# Substitutions in a minibinder against a bacterial nucleotidyltransferase domain-containing protein

The target was a bacterial nucleotidyltransferase domain-containing protein.

Target sequence: MDKLKRAIECIKKYNPEKIILFSSYACGEIDEYSNMNFVVIKRTDKRFLERLIEVVKFIDNDLGHVNIFVYTPEEFEDMIKTANPFILQALKEGKVVYELEKENQNTVK

Starting binder sequence: SLEEAIEKVKNPEIRSRLLQAFRQFIFFQSYFGKRGFSEEDIRKLEKMARKWEKELIEEVEKELQ

Predicted complex (target, then binder):
Amino acid sequence: MDKLKRAIECIKKYNPEKIILFSSYACGEIDEYSNMNFVVIKRTDKRFLERLIEVVKFIDNDLGHVNIFVYTPEEFEDMIKTANPFILQALKEGKVVYELEKENQNTVK
Amino acid sequence: SLEEAIEKVKNPEIRSRLLQAFRQFIFFQSYFGKRGFSEEDIRKLEKMARKWEKELIEEVEKELQ
């Protein structure tokens, strides 16, 4: 079973624009299980915590510890522009594992 | 404490999701403790953590009303 692929498929049910997997150091004593860390780019008017509450509804309980940080495209671009240390580290350690094509987003209008 | 307040939330599904948010907040706070970030970068991360903590507290208080 590929837990990573399953986690990506679960997050895709949230309909994000982009999913970035990143590797980060976790507190080893607390997180003995495999940790998957994601930055998820999603257009939404919801507050940061509400985004987490919504996306975790799609995550299967048996996937273990999954950390999901949801930002809007505008927030993500601003964090890069201002050299936000969390986003820069996540991009340095990570890779895009899913991205919605721009043409699909533009056709909503 | 915030964790103790979350444990008082009656709806078990909401409580579980808030506990996950709390654990992710703790992970975020520890994420940078041993990575050698500068004091300036740590201050930026602490500001992010305080904003996140405020939202979590507000949501927990709403659920306990």

All structures and effects on binding described here were computed, not measured.

## The binder's aromatic side chains and their neighbours

Design 1 introduced Phe27→Trp in helix 2 of the binder, and predicted affinity increased. The phenylalanine had rested against Asn67 and Phe69 on a target strand. Tryptophan kept those partners and also reached target Phe22 and Asn37, which suggests that its larger indole ring covered surface the phenyl ring had left open. This design became the parent sequence, the basis for subsequent substitutions and comparisons.

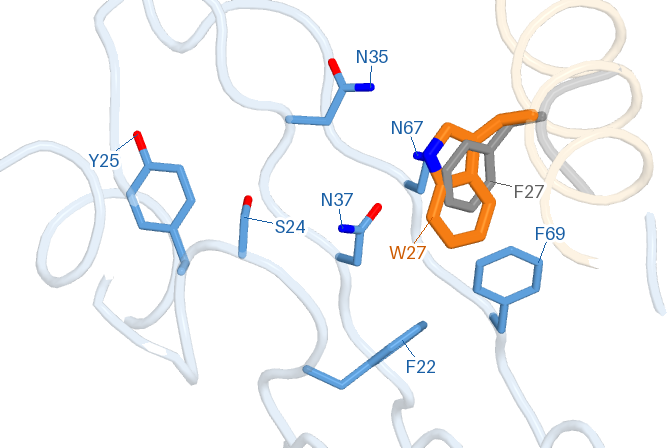
Phe27→Trp near target Phe22, Asn37, Asn67 and Phe69, with the old side chain in gray, the new one in orange and target residues in blue. The close-ups each come from a single predicted structure, whose polar contacts are dashed; the text follows the consensus of the predictions, so the two can differ.

Design 2 combined Phe28→Met in helix 2 with Lys44→Leu, Trp52→Phe and Leu56→Val in helix 3, and was predicted to be neutral. Met28 retained target Phe69 but lost Phe86, which binder Phe32 now touched. Leu44 stayed against target Pro85 without the lysine's hydrogen bond to the Thr82 backbone. Phe52 kept target Phe48 and exchanged Phe69 for Leu49, which Val56 also still reached. The hydrophobic contacts seemed rearranged with little net gain, and the parent was kept.

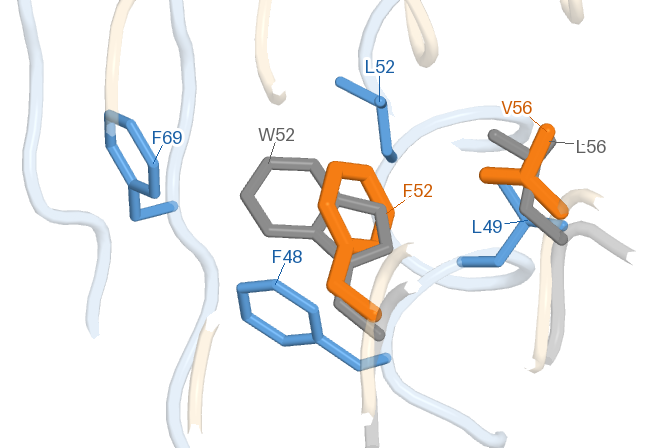
Trp52→Phe and Leu56→Val beside target Phe48, Leu49, Leu52 and Phe69.

Design 3, with Arg17→Phe in helix 2 and Asp41→Glu in helix 3, ranked level with the parent and was not adopted. Arg17 had lain along target Val56 and Lys57, whereas the phenyl ring met Leu49, Leu52, Ile53 and Val56. Glu41 touched target Pro85 as aspartate had. Although the ring suited its nonpolar neighbours, binder Leu56 lost contact with target Leu49, perhaps offsetting any benefit.

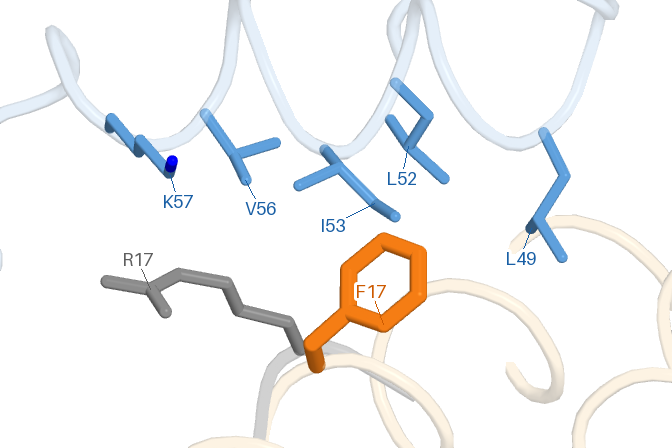
Arg17→Phe among target Leu49, Leu52, Ile53, Val56 and Lys57.

Design 4 paired Phe37→Tyr, in the loop between helices 2 and 3, with Glu59→Gln in helix 3. Predicted affinity was essentially unchanged. Tyr37 remained on target Pro85 but no longer touched Gln89. Gln59 stayed against target Leu49 and replaced a salt bridge to Arg47 with a hydrogen bond. Removing the charge also ended a close approach to the acidic target Glu50, so weaker attraction may have balanced relief of repulsion. Neither substitution was retained.

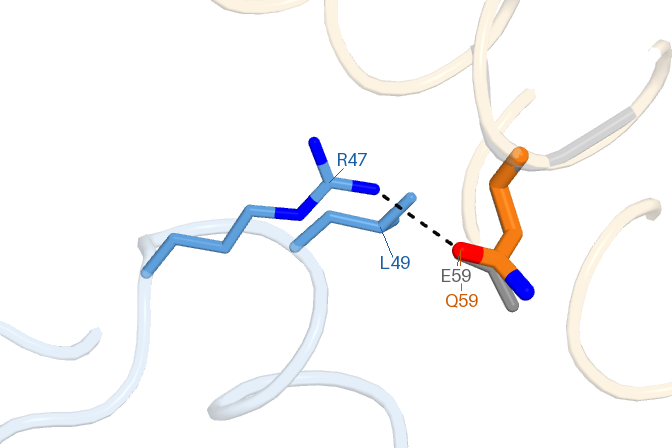
Glu59→Gln next to target Arg47 and Leu49.

## The surface around target Pro85 and Phe86

Design 5 carried only Met48→Ala, in helix 3, and was a poorer predicted binder. The long, flexible methionine had pressed against the ring of target Phe86, while alanine made no persistent contact with the target. A methyl group was probably too short to fill this hydrophobic space, and Met48 was kept.

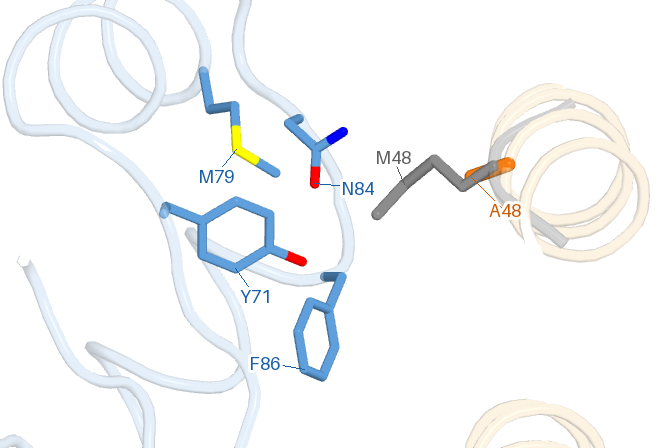
Met48→Ala facing target Tyr71, Met79, Asn84 and Phe86.

In design 6, Phe37→Val decreased predicted affinity. Phenylalanine had extended from the binder loop to target Pro85 and Gln89, and valine held on to neither. Since tyrosine had been tolerated in design 4, the position appeared to need the reach of a ring, which can lie flat against proline, and not simply a nonpolar side chain. Phe37 stayed.

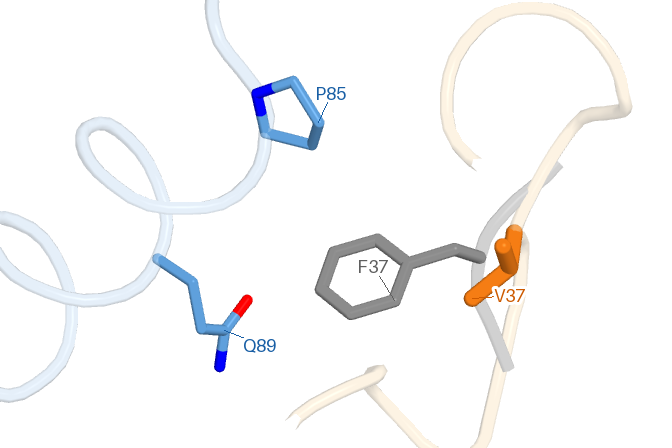
Phe37→Val opposite target Pro85 and Gln89.

## Helix 2 along the target strand

The helix 2 substitutions of design 7, Gln20→Leu and Gln24→Met, were together predicted to be neutral. Leu20 still touched target Val56, and Met24 kept the glutamine's neighbours, target Leu52, Asn67, Ile68 and Phe69. Neither could reproduce the glutamines' hydrogen bonds to the target backbone, from position 20 to Val66 and from position 24 to Ile68. Those bonds were either dispensable or compensated by nonpolar burial. The parent was unchanged.

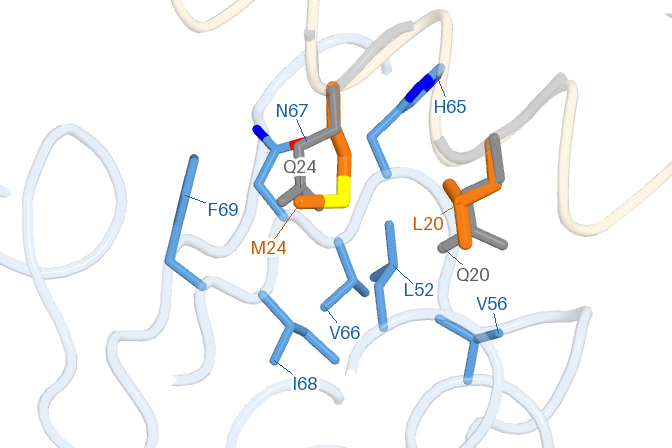
Gln20→Leu and Gln24→Met beside target Leu52, Val56 and His65 through Phe69.

Design 8 made Gln24→Lys and Tyr31→Val, both in helix 2, and ranked far worse. No reliable bound arrangement emerged, so only the parent's contacts could be examined. There, Gln24 lay against the target strand and Leu52, and Tyr31 against target Phe22, Phe86 and Gln89. Lysine may have put a charge in a largely nonpolar site, and valine may have left a gap among aromatic rings. Their effects could not be separated, and both were discarded.

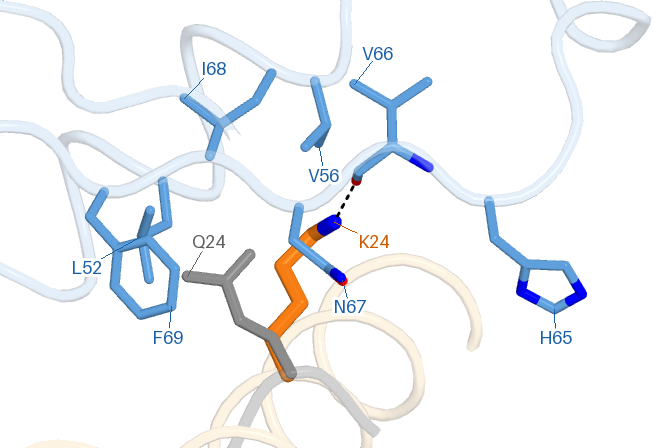
Gln24→Lys with target Leu52, Val56 and His65 through Phe69.

Design 9 introduced Gln24→Thr and Phe28→Val and was a better predicted binder. Thr24 gave up target Ile68 and its backbone hydrogen bond, but stayed against Leu52, Asn67 and Phe69 and formed hydrogen bonds to His65 and Asn67. Val28 touched target Phe69 and Phe86, as the ring had. Binder Ala21 and Arg23 also came into contact with target Leu52 and His65, respectively, suggesting that smaller side chains let the helix settle closer. Both substitutions entered the parent sequence.

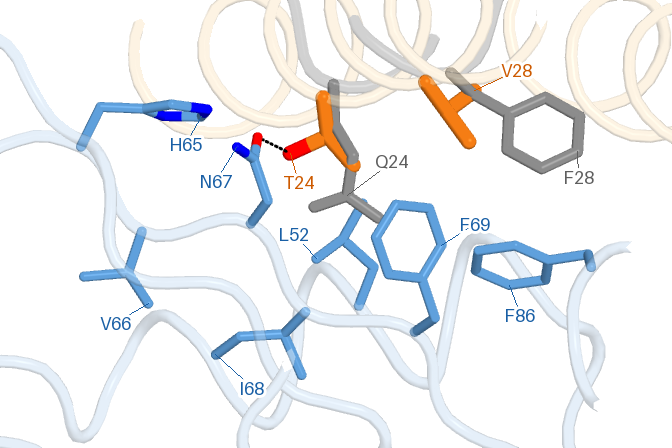
Gln24→Thr and Phe28→Val against target Leu52, His65, Asn67, Ile68, Phe69 and Phe86.

## Helix 3 and the target's Arg47–Glu50 segment

With Arg23→Tyr in helix 2 and Glu55→Asp in helix 3, design 10 showed a large decrease in predicted affinity. Tyr23 touched target His65 just as arginine had. Glu55 had lain against target Arg47 and Leu49, formed a salt bridge with Arg47, and accepted hydrogen bonds from the backbone of Phe48 and Leu49. Aspartate preserved only the salt bridge. Backbone NH groups at the start of a helix are good partners for a carboxylate, and the shorter side chain probably could not reach them. The pair was rejected.

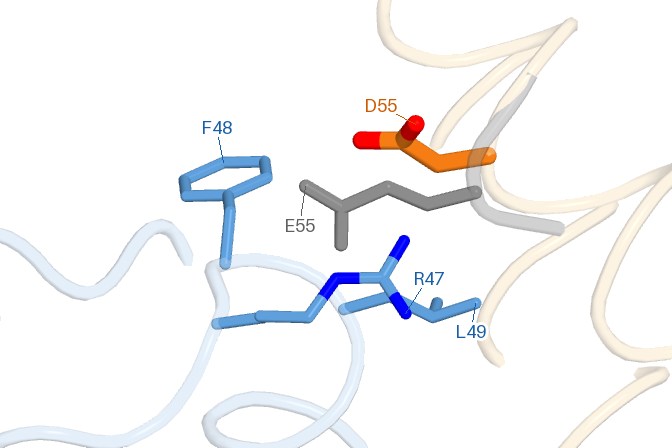
Glu55→Asp at target Arg47, Phe48 and Leu49.

Design 11 brought Lys44→Val and Glu59→Arg into helix 3 and ranked better. Lys44 had no persistent target contact in this parent, whereas valine sat against target Pro85. Arg59 kept the contact with target Leu49 and added a salt bridge to Glu50, and binder Met48 now reached target Asn84. Because glutamine at 59 had appeared in a neutral design, an attracting charge may have offered more than mere removal of the acid, although Val44 could equally have contributed. Both were carried forward.

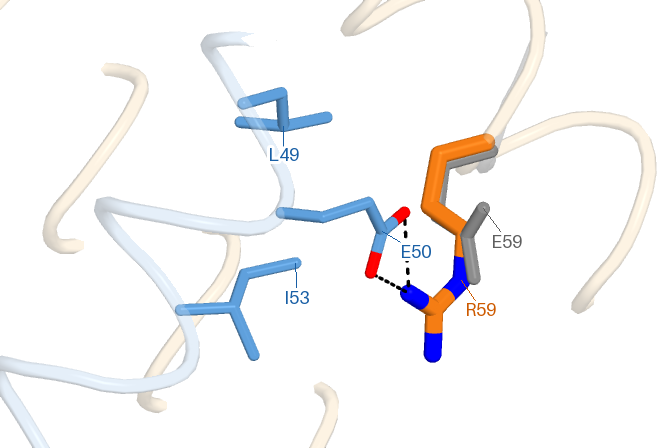
Glu59→Arg near target Leu49, Glu50 and Ile53.

## The target-facing side of helix 2 and its neighbours

Design 12, the lone reversion Val28→Phe, was predicted to be neutral. Either residue touched target Phe69 and Phe86, though with the ring present, binder Phe32 lost target Phe86 and binder Met48 lost target Asn84. This indifference to size suggested that Thr24 had supplied most of the gain in design 9. The parent kept Val28.

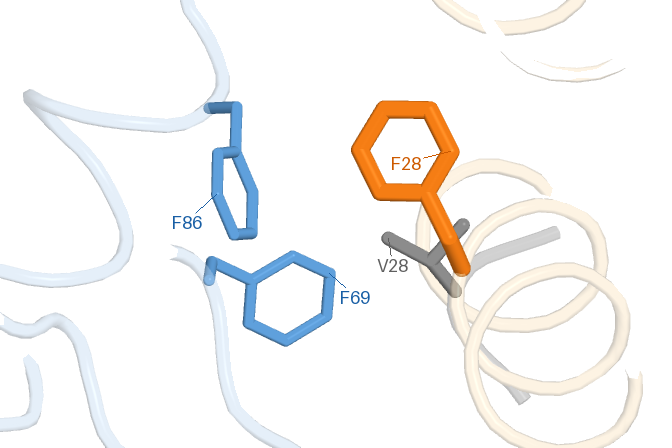
Val28→Phe with target Phe69 and Phe86.

Design 13 combined Gln20→Ser, Tyr31→Phe, Val44→Ile and Trp52→Phe, with no appreciable change in predicted affinity. Ser20 only grazed target Val56, His65 and Val66, and Ile44 took over the contact with target Pro85. Phe52 exchanged target Phe69 for Leu49 and Leu52 while keeping Phe48. Phe31 remained against target Phe22, Phe86 and Gln89 but lost Glu93, the hydrogen-bond partner of the tyrosine hydroxyl. That bond had come and gone in earlier models, so the ring probably mattered more than the hydroxyl. None of these substitutions was kept.

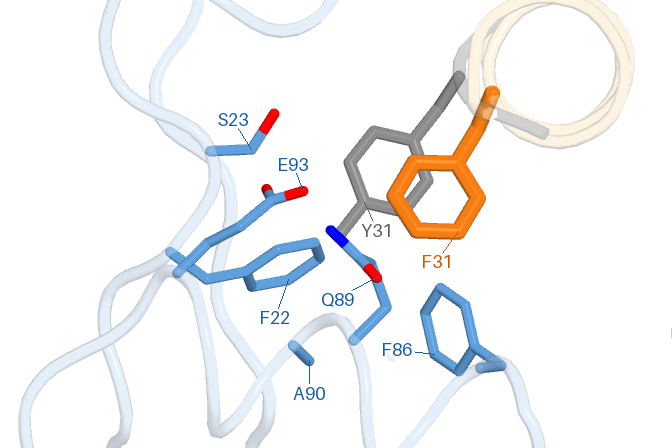
Tyr31→Phe surrounded by target Phe22, Ser23, Phe86, Gln89, Ala90 and Glu93.

Design 14 contained Arg23→Tyr alone and ranked about the same as the parent, which kept its arginine. Both side chains lay against target His65, and binder Phe25 gained a contact with target Leu49. Tolerance of tyrosine here pointed to Glu55→Asp as the likely cause of the large loss in design 10: the right charge was apparently insufficient without the right length.

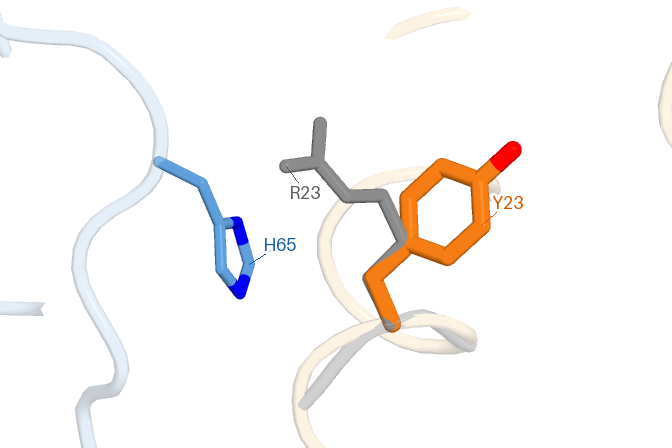
Arg23→Tyr beside target His65.

In design 15, Arg17→Tyr and Val28→Phe left predicted affinity much as it was. Tyr17 covered the same target residues as arginine, Ile53, Val56 and Lys57, and Phe28 again met target Phe69 and Phe86. As in design 3, a ring at position 17 brought no evident advantage, perhaps because arginine's aliphatic stem already served this surface. The parent stood.

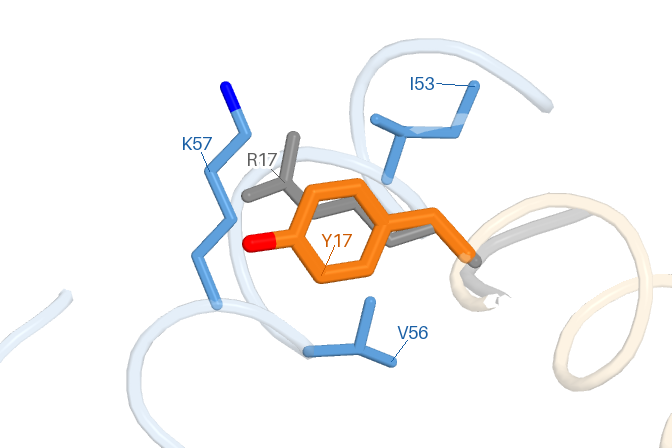
Arg17→Tyr along target Ile53, Val56 and Lys57.

Design 16 combined Ser16→Lys, Gln20→Asn, Val28→Phe and Trp52→Phe, and the set was predicted to be beneficial. Ser16 had made no lasting target contact, but lysine reached far enough to hydrogen-bond to target Asn61. Asn20 kept target Val56 and added a hydrogen bond to His65. Phe28 retained the valine's partners, and Phe52 lay against target Phe48 and Leu52 in place of Phe48 and Phe69. Since both phenylalanines had appeared in neutral designs, the new polar contacts were a plausible source of the gain, though neither was tested alone. This became the parent sequence.

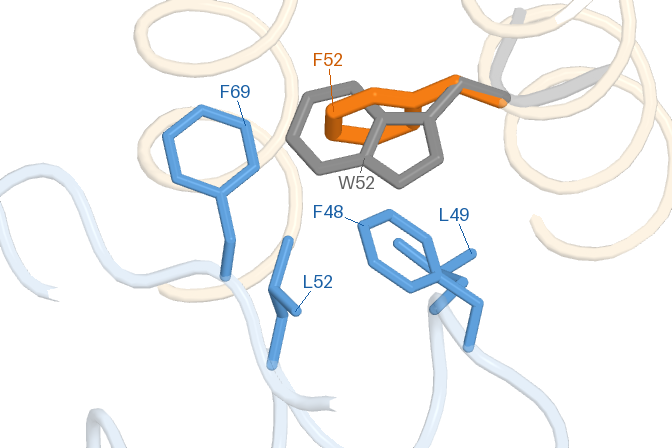
Trp52→Phe with target Phe48, Leu49, Leu52 and Phe69.

Design 17, carrying Trp27→Arg and Tyr31→Arg, was a much poorer predicted binder. The rings had together covered target Phe22, Asn37, Asn67, Phe69, Phe86 and Gln89. Without them the binder shifted position: its Arg27 formed a salt bridge with target Asp31, its Arg31 touched target Cys27, and its Phe37 lost target Gln89. Charged side chains seemed poorly suited to this aromatic surface, and the new salt bridge did not compensate. The design was dropped.

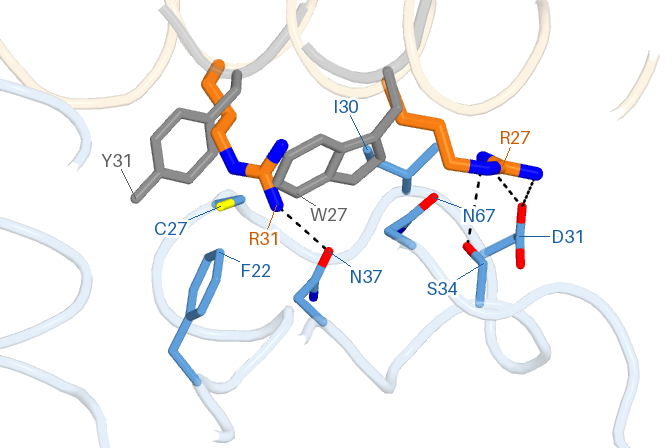
Trp27→Arg and Tyr31→Arg with target Phe22, Cys27, Asp31, Asn37 and Asn67.

Design 18 made Arg17→Gln, Leu18→Ile, Asp41→Leu and Phe52→Tyr, and predicted affinity fell sharply. The binder could not be placed reliably on the target. In the parent, Arg17 had lain along target Ile53, Val56 and Lys57, Leu18 had brushed Ile53, Asp41 had touched Pro85, and Phe52 had met Phe48 and Leu52. A hydroxyl at position 52 might have been awkward among nonpolar neighbours, but these contacts did not explain so large a loss. All the substitutions were set aside.

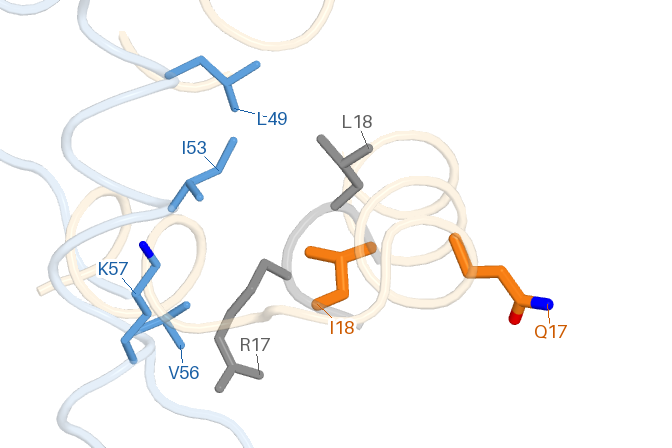
Arg17→Gln and Leu18→Ile, laid onto the parent's pose, near target Leu49, Ile53, Val56 and Lys57.

Design 19 paired Arg17→Leu with Arg23→Gly and was predicted to be neutral. Leu17 preserved the contacts with target Ile53, Val56 and Lys57. Gly23, lacking a side chain, only skimmed target His65 and Asn67, while binder Thr24 lost its hydrogen bond to target His65 and regained contact with Leu52. Neither arginine's charge appeared necessary, and the parent was retained.

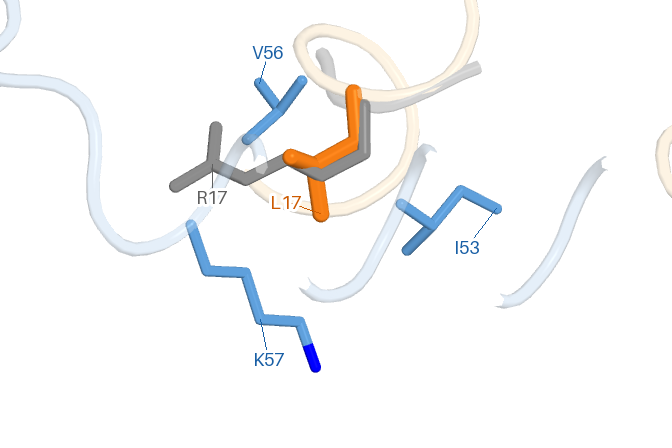
Arg17→Leu against target Ile53, Val56 and Lys57.

## The interface as a whole

Design 16 was the best overall, ranking far better than the starting sequence, with a confidently predicted interface. It carried Ser16→Lys, Gln20→Asn, Gln24→Thr, Phe27→Trp, Lys44→Val, Trp52→Phe and Glu59→Arg, while position 28 had returned to phenylalanine.

Final binder sequence: SLEEAIEKVKNPEIRKRLLNAFRTFIWFQSYFGKRGFSEEDIRVLEKMARKFEKELIERVEKELQ

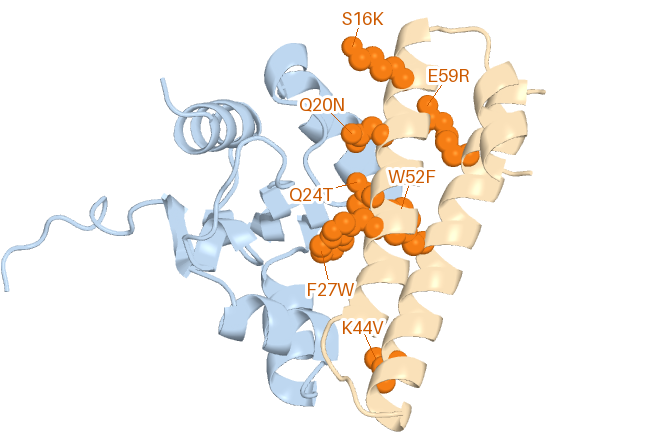
The final complex, with the target in pale blue, the binder in pale orange and the side chains that differ from the start as orange spheres.

The predictions favored a binder that covered the target's Phe22, Phe69, Pro85 and Phe86 with large nonpolar side chains: tryptophan at binder position 27, aromatic rings at 31 and 37, and methionine at 48. Positions 28 and 52 were more permissive, accepting valine or phenylalanine and tryptophan or phenylalanine, respectively. Positions 17 and 23 tolerated quite different side chains.

Around this hydrophobic centre, the models favored polar groups of suitable reach. Glutamate at binder position 55 met the backbone of target Phe48 and Leu49, and threonine at 24 bonded to target His65 and Asn67. Arg59 facing target Glu50, Val44 on target Pro85, Lys16 reaching target Asn61 and Asn20 beside target His65 all belonged to designs with higher predicted affinity, although their separate contributions remained unresolved.

The predictions argued against shrinking binder positions 37 or 48, shortening Glu55, replacing the rings at 27 and 31 with arginines, and combining lysine at 24 with valine at 31.